Designing a small helical binder for ribosomal protein bL9

A binding site that mixes oily side chains with charged ones poses two problems at once. The hydrophobic groups need a close-fitting cover to shed their water, while the charges need either a partner or continued access to solvent. This site on the large ribosomal subunit protein bL9 is such a mixture, with leucines, isoleucines and a phenylalanine set among acidic and basic residues.

Target sequence: MKVLLIKDVKALGKAGEIKEVKDGYGQNFLIAKGFAKAATNEVLRKYESDKKKEAENLRFEIANLEKLKEELSKITLEISKPVGANGSLFGGVTKDEIAHALKEQSHIEIDKKSLECDTLKSLGIHEVSVKLGHAIHAKFNINIKAE

Starting binder, a 68-residue minibinder: MSESEILARASREAKRIAKKFEKRGPGAWKALFEYMRKRQARGDDSLFGQAVFRFLMILMLQMKRKEQ

Every structure and outcome here is a computational prediction, and none comes from an assay.

The binder's first helix lies beside the target loop carrying H107 and E109. Its second meets a target helix around N57, F60 and E61, and its third reaches both regions. A script chooses the mutations, all in the binder. Each variant is built on and compared with the reference, the best design so far.

What happens with L7F, K15F and Q62M together?

Prediction: The variant is far less likely to bind, by the model. In the reference, binder L7 rests against target H107, K15 forms a salt bridge with target E109, and Q62 hydrogen bonds to the E109 backbone. The variant has no reliable pose to inspect, but hydrophobic replacements at 15 and 62 cannot supply those polar bonds.

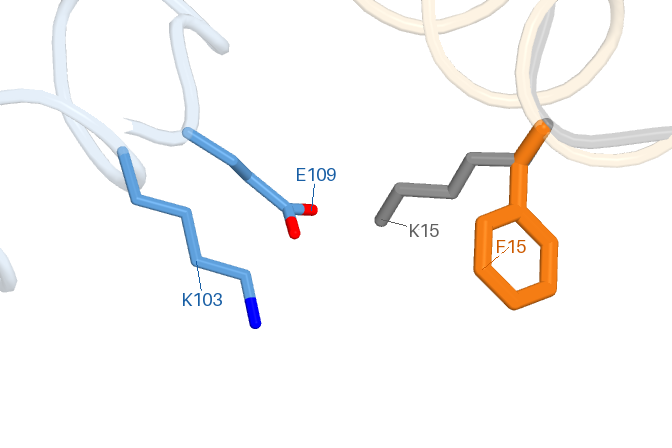
K15F near target K103 and E109, overlaid on the earlier design's pose, with the old side chain gray, the new one orange and target residues blue. In every panel, a dashed line is a polar contact in that particular model; the text follows the consensus of the predictions, so the two can differ.

How does the binder respond to F33H, Q40D and R54Q?

Prediction: The modelled interaction stays about the same. On helix 2, H33 keeps the phenylalanine's contacts with target N57, F60 and E61 and adds a hydrogen bond to E61. Binder D40 still touches target F60 but loses the bond to N64, while Q54 on helix 3 only grazes target E71. Gains and losses may cancel, and the starting design stays as the reference.

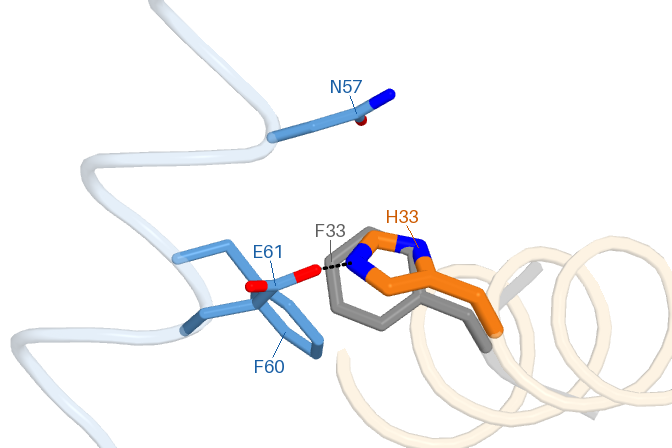
F33H beside target N57, F60 and E61.

What about S11R with F33W?

Prediction: The pair is expected to hurt badly. Binder S11 only brushes target H107, whereas F33 fits against the target helix. Both replacements are larger, so crowding is plausible, but the model cannot place this variant with confidence.

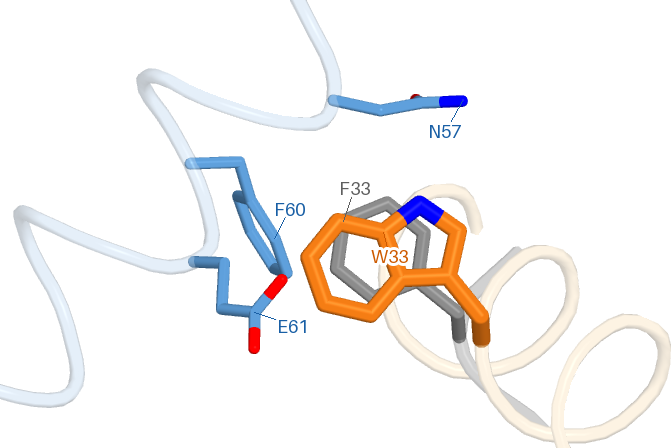
F33W with target N57, F60 and E61.

What do E34M and Q40P do to helix 2?

Prediction: Binding is expected to be essentially unchanged, so the reference stands. Binder M34, like the glutamate, hardly meets target N57. P40 gives up the glutamine's contact with target F60 and its hydrogen bond to N64, which suggests that neither is essential here.

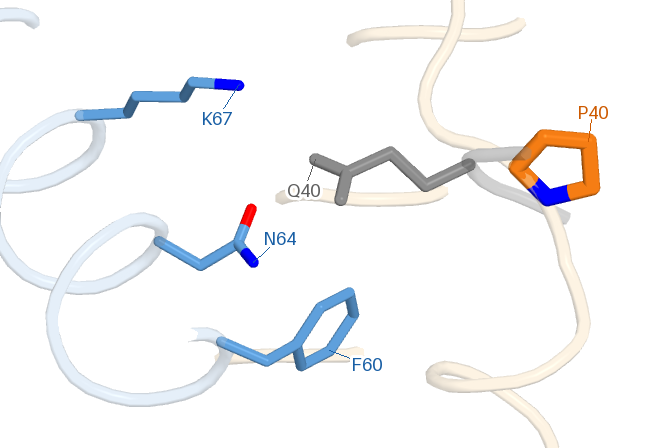
Q40P near target F60, N64 and K67.

How does L7F fare alongside M36A?

Prediction: This combination is predicted to weaken binding sharply. Binder L7 leans on target H107 and M36 skims target F60, but no dependable pose shows what their replacements do. L7F appears in both this variant and the first, making it a suspect, though it is never tested alone.

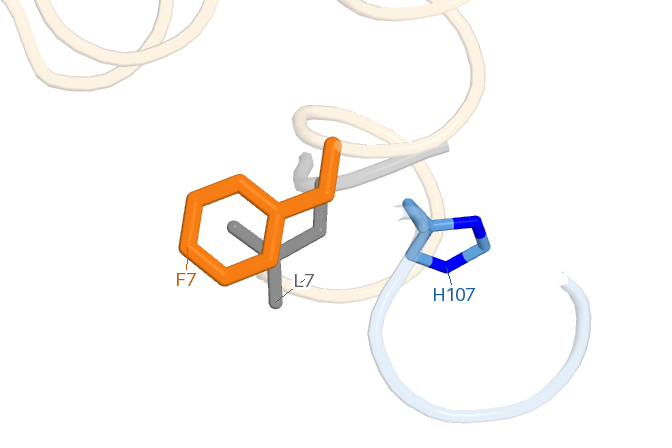
L7F next to target H107.

What follows from K64G and R65K, near the end of helix 3?

Prediction: The modelled interaction gets much weaker, and the pose becomes uncertain. In the reference, binder K64 pairs with target E61 and R65 hydrogen bonds to target S114. Glycine cannot form that salt bridge and tends to loosen helices, while lysine offers fewer ways to hydrogen bond than arginine. Either could contribute.

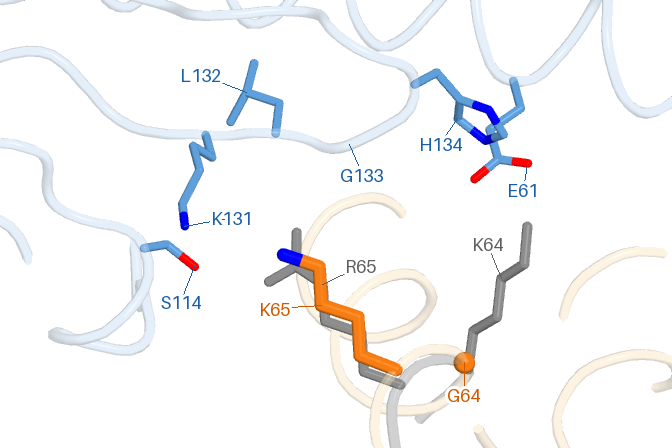
R65K and K64G near target E61, S114 and L132.

What is the effect of A8Y and F55W?

Prediction: Binding becomes far less likely, by the model. Binder A8 sits at the edge of target H107, and F55 lies against H107 and I108. Two bigger aromatic groups may overfill the space by this loop, although there is no trustworthy pose to confirm it.

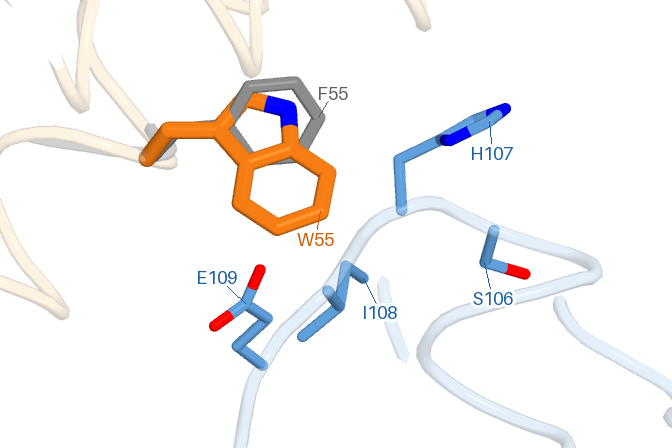
F55W overlaid on the earlier design's pose, beside target H107, I108 and E109.

And Q62N with K64R?

Prediction: These mutations are predicted to strengthen binding greatly, and both carry forward in a new reference. Binder N62 keeps the hydrogen bond to the target E109 backbone, and R64 keeps the salt bridge with target E61. Elsewhere, binder S11 replaces L7 against target H107, M57 gains target E61, and F55 loses target I108.

The shorter amide and arginine's broad charged tip may let helix 3 seat better. Still, the contacts hardly explain so large a gain, and neither mutation can take the credit alone.

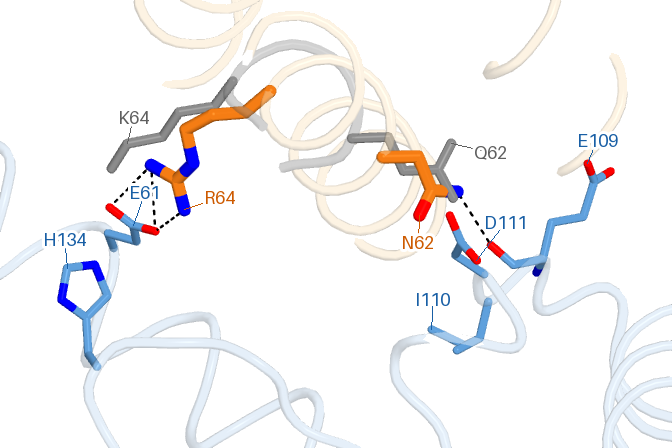
Q62N and K64R with target E61, E109 and D111.

What comes of combining F33A, E34M and R37K?

Prediction: A large loss of binding is expected. Binder A33 no longer reaches target N57, F60 or E61, and M34 has no lasting contact. K37 preserves the arginine's bond to target N57 and contact with F60. Since E34M was tolerated earlier, the space left at 33 is a reasonable suspect.

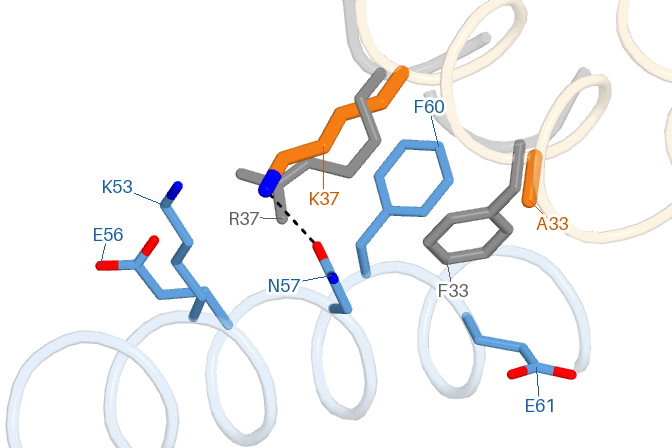
R37K and F33A facing target N57, F60 and E61.

How do F33Y, R37A and R54Q compare with the reference?

Prediction: They are predicted to diminish binding severely. Binder Y33 keeps the ring's contacts and adds hydrogen bonds to the target backbone at N57 and E61. However, A37 loses the bond to target N57, and Q54 trades a salt bridge with target E71 for contact with L68. Losing both arginines may outweigh the new bonds.

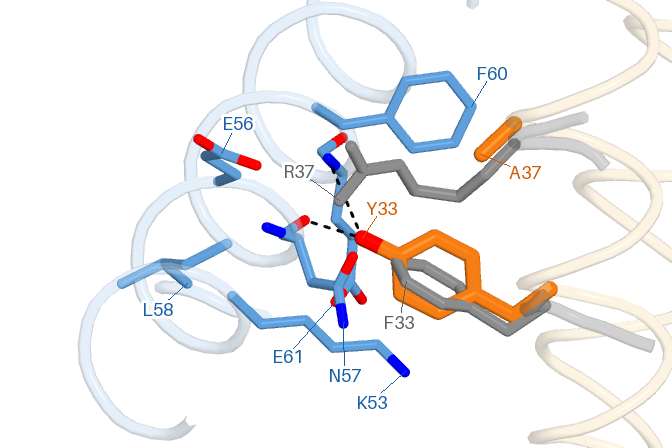
F33Y and R37A beside target N57, F60 and E61.

What happens in the middle of helix 3 with M57W and I58H?

Prediction: The modelled interaction weakens greatly. Binder W57 adds target F60 to the methionine's contacts with E61, N64 and L65. H58 leaves the isoleucine's hydrophobic partners, target L68 and I108, to hydrogen bond with E109, and binder K15 loses its salt bridge to that glutamate. New polar bonds seem a poor exchange for hydrophobic cover, though the bulky tryptophan could also be responsible.

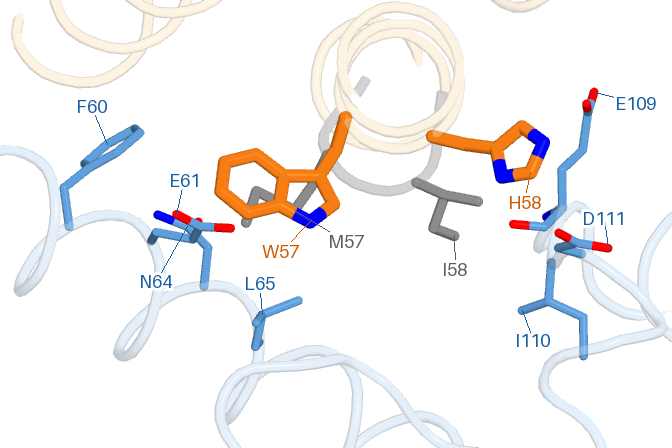
M57W and I58H with target F60, N64, L65 and E109.

Where do L7S, M36Y and R37K lead?

Prediction: This variant is much less likely to bind, by the model. Binder S7 and Y36 remain as marginal to target H107 and F60 as their predecessors. K37 holds on to target N57 and F60 and even adds a salt bridge with E56. The contacts do not account for the drop.

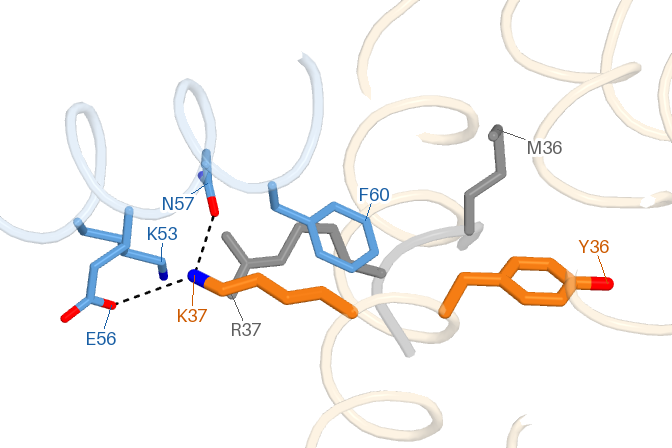
R37K and M36Y near target E56, N57 and F60.

What about L7R, F33L and F55Y?

Prediction: The trio is expected to help, and all three join the reference. Binder R7 lies against target H107 and hydrogen bonds to it, where leucine had only a glancing contact, while Y55 eases away from that histidine. L33 covers target N57, F60 and E61 as phenylalanine did, so a ring appears unnecessary there.

Binder M36 also settles against target F60, L61 reaches target L132, and N62 adds a bond to the target D111 backbone, though some contacts go, including binder Q40's bond to target N64. The benefit belongs to the set as a whole.

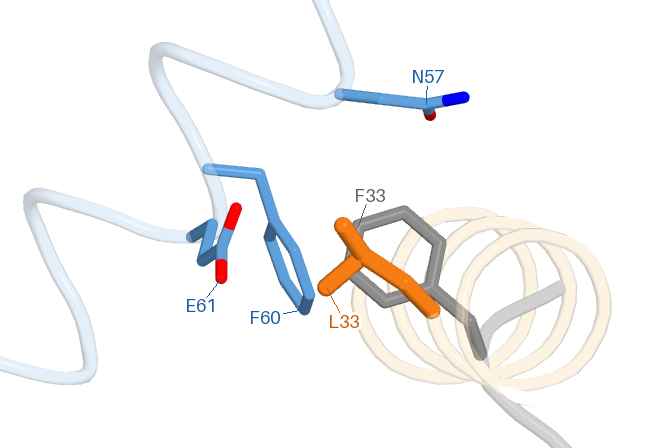
F33L beside target N57, F60 and E61.

How does the design take A8S, S11R and M60R?

Prediction: Modelled binding falls steeply. Binder S8, like the alanine, makes no steady contact. R11 pairs with target E109 but comes close to the positive K103, and R60 turns methionine's contact with target E61 into a salt bridge. Meanwhile, binder K15 loses target E109 and R7 loses its bond to target H107. The added arginines may compete for glutamates that already have partners.

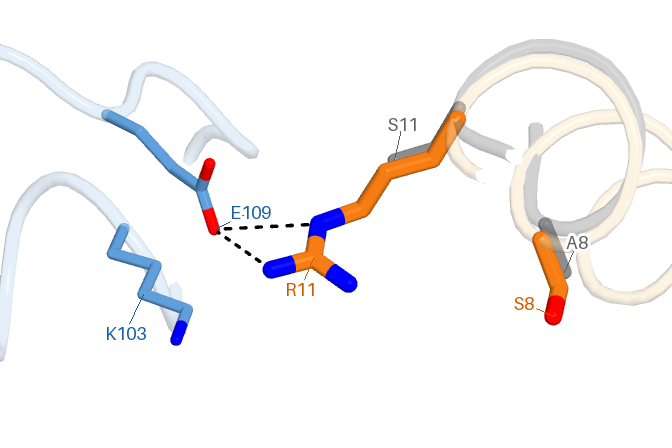
S11R and A8S near target K103 and E109.

What do R37S and M57K change?

Prediction: They are expected to hurt greatly, and the model finds no convincing pose. Serine is too short to reproduce binder R37's salt bridge with target E56, bond to N57 and contact with F60. Lysine would put a charge where binder M57 covers target N64 and L65, probably a costly place to bury one.

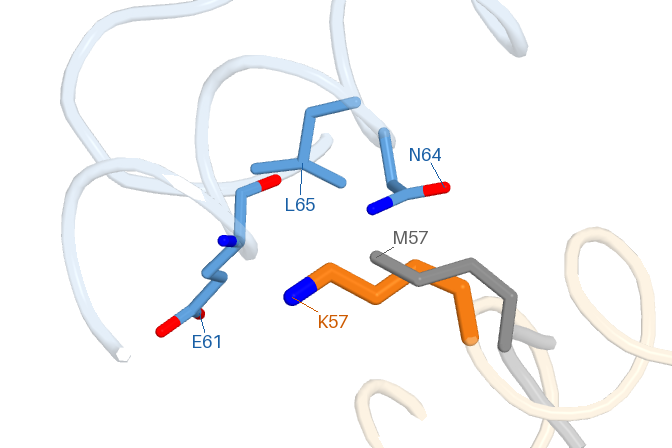
M57K with target E61, N64 and L65.

What is the outcome of M60R paired with R65N?

Prediction: The pair is predicted to weaken binding. Binder R60 loses the methionine's contact with target E61. N65 gives up target D111, but removes a like-charge encounter with K113 and hydrogen bonds to S114. Binder R7 also leaves target H107 for E71 and the S106 backbone, so the cost may lie in a wider rearrangement.

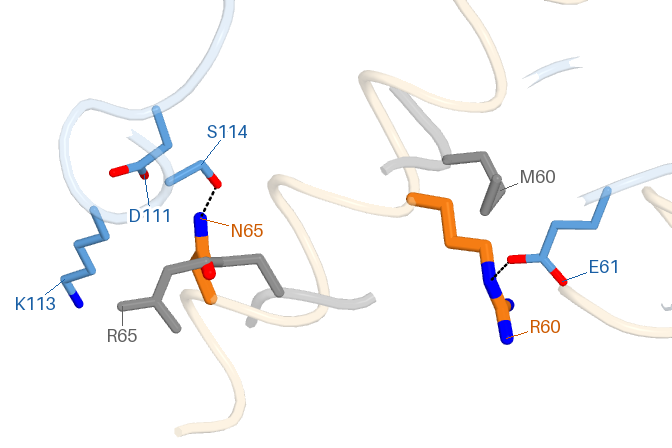
R65N and M60R near target E61, D111, K113 and S114.

How do R7Q, L33F and R64H behave together?

Prediction: The modelled interaction gets far weaker, with no well-defined pose. The mutations replace binder R7 at target H107, L33 on the target helix, and R64, which pairs with target E61 and bonds to the L132 backbone. Phenylalanine at 33 served in earlier references, so suspicion leans toward the lost arginines.

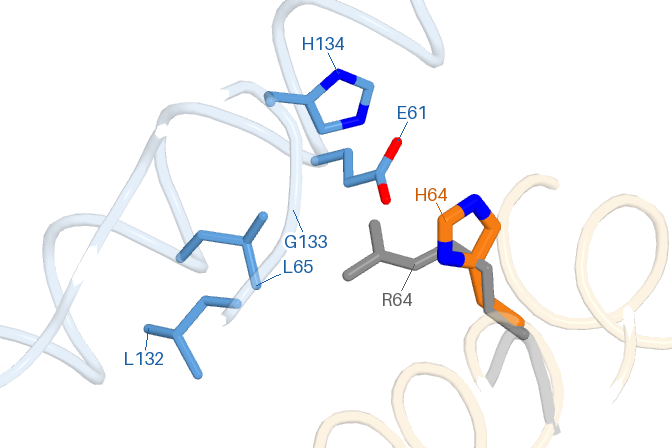
R64H overlaid on the earlier design's pose, near target E61 and L132.

What does R64H do in the company of K15Q?

Prediction: This variant is far less likely to bind, by the model. Binder Q15 loses the salt bridge with target E109. H64, shorter than arginine and mostly neutral, keeps only a hydrogen bond to target E61 and misses the L132 backbone. Both glutamates lose a charged partner, a plausible cause of the decline.

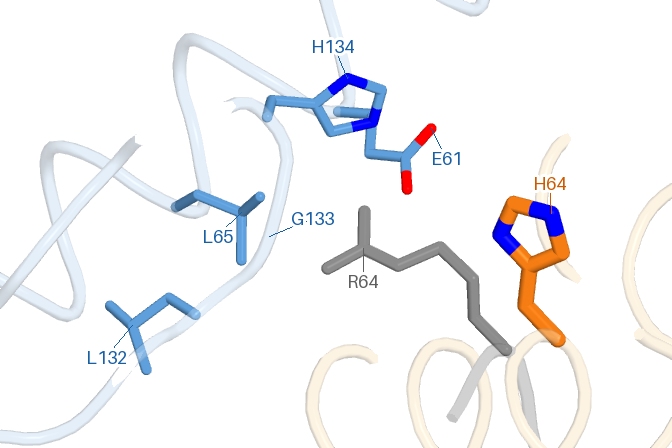
R64H beside target E61 and L132.

The best design overall carries Q62N and K64R together with L7R, F33L and F55Y. It is predicted to bind far better than the starting design, with a confidently modelled interface.

Final binder: MSESEIRARASREAKRIAKKFEKRGPGAWKALLEYMRKRQARGDDSLFGQAVFRYLMILMLNMRRKEQ

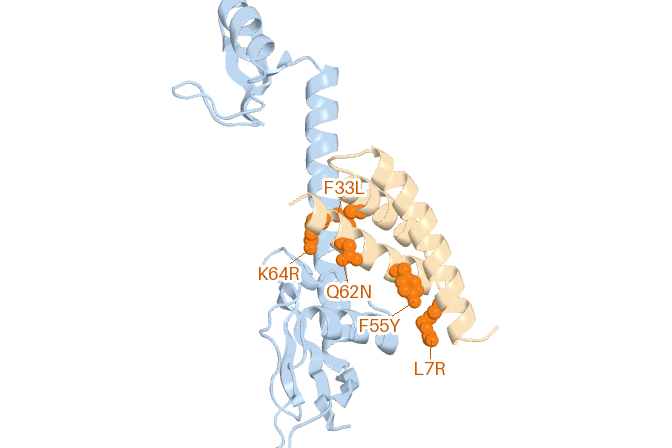
The whole final complex, with the target pale blue, the binder pale orange and side chains that differ from the start as orange spheres.

What does this target want from a binder? The predictions favor moderately sized hydrophobic side chains at the center: binder L33 over target N57, F60 and E61, F53 against target F60 and N64, M57 against target L65, I58 against target L68, and L61 against target L132. Position 33 also appears to accept phenylalanine or histidine, while 34 and 40 look forgiving, at least in the starting design.

Around that center, they favor long positive side chains matched to the target's glutamates: binder K15 with target E109, R37 with E56, R54 with E71 and R64 with E61. Binder R7 supplies a hydrogen bond to target H107, and the short amide of N62 reaches the target backbone at E109 and D111.

Because the mutations come in groups, the warnings are inferences. The predictions argue against larger aromatics crowded near target H107, alanine or tryptophan at binder position 33, and charged or polar groups at 57 and 58. They also discourage replacing R37, giving up the positive charge at 15 or 64, and adding arginines at 11 or 60, next to glutamates that are already paired.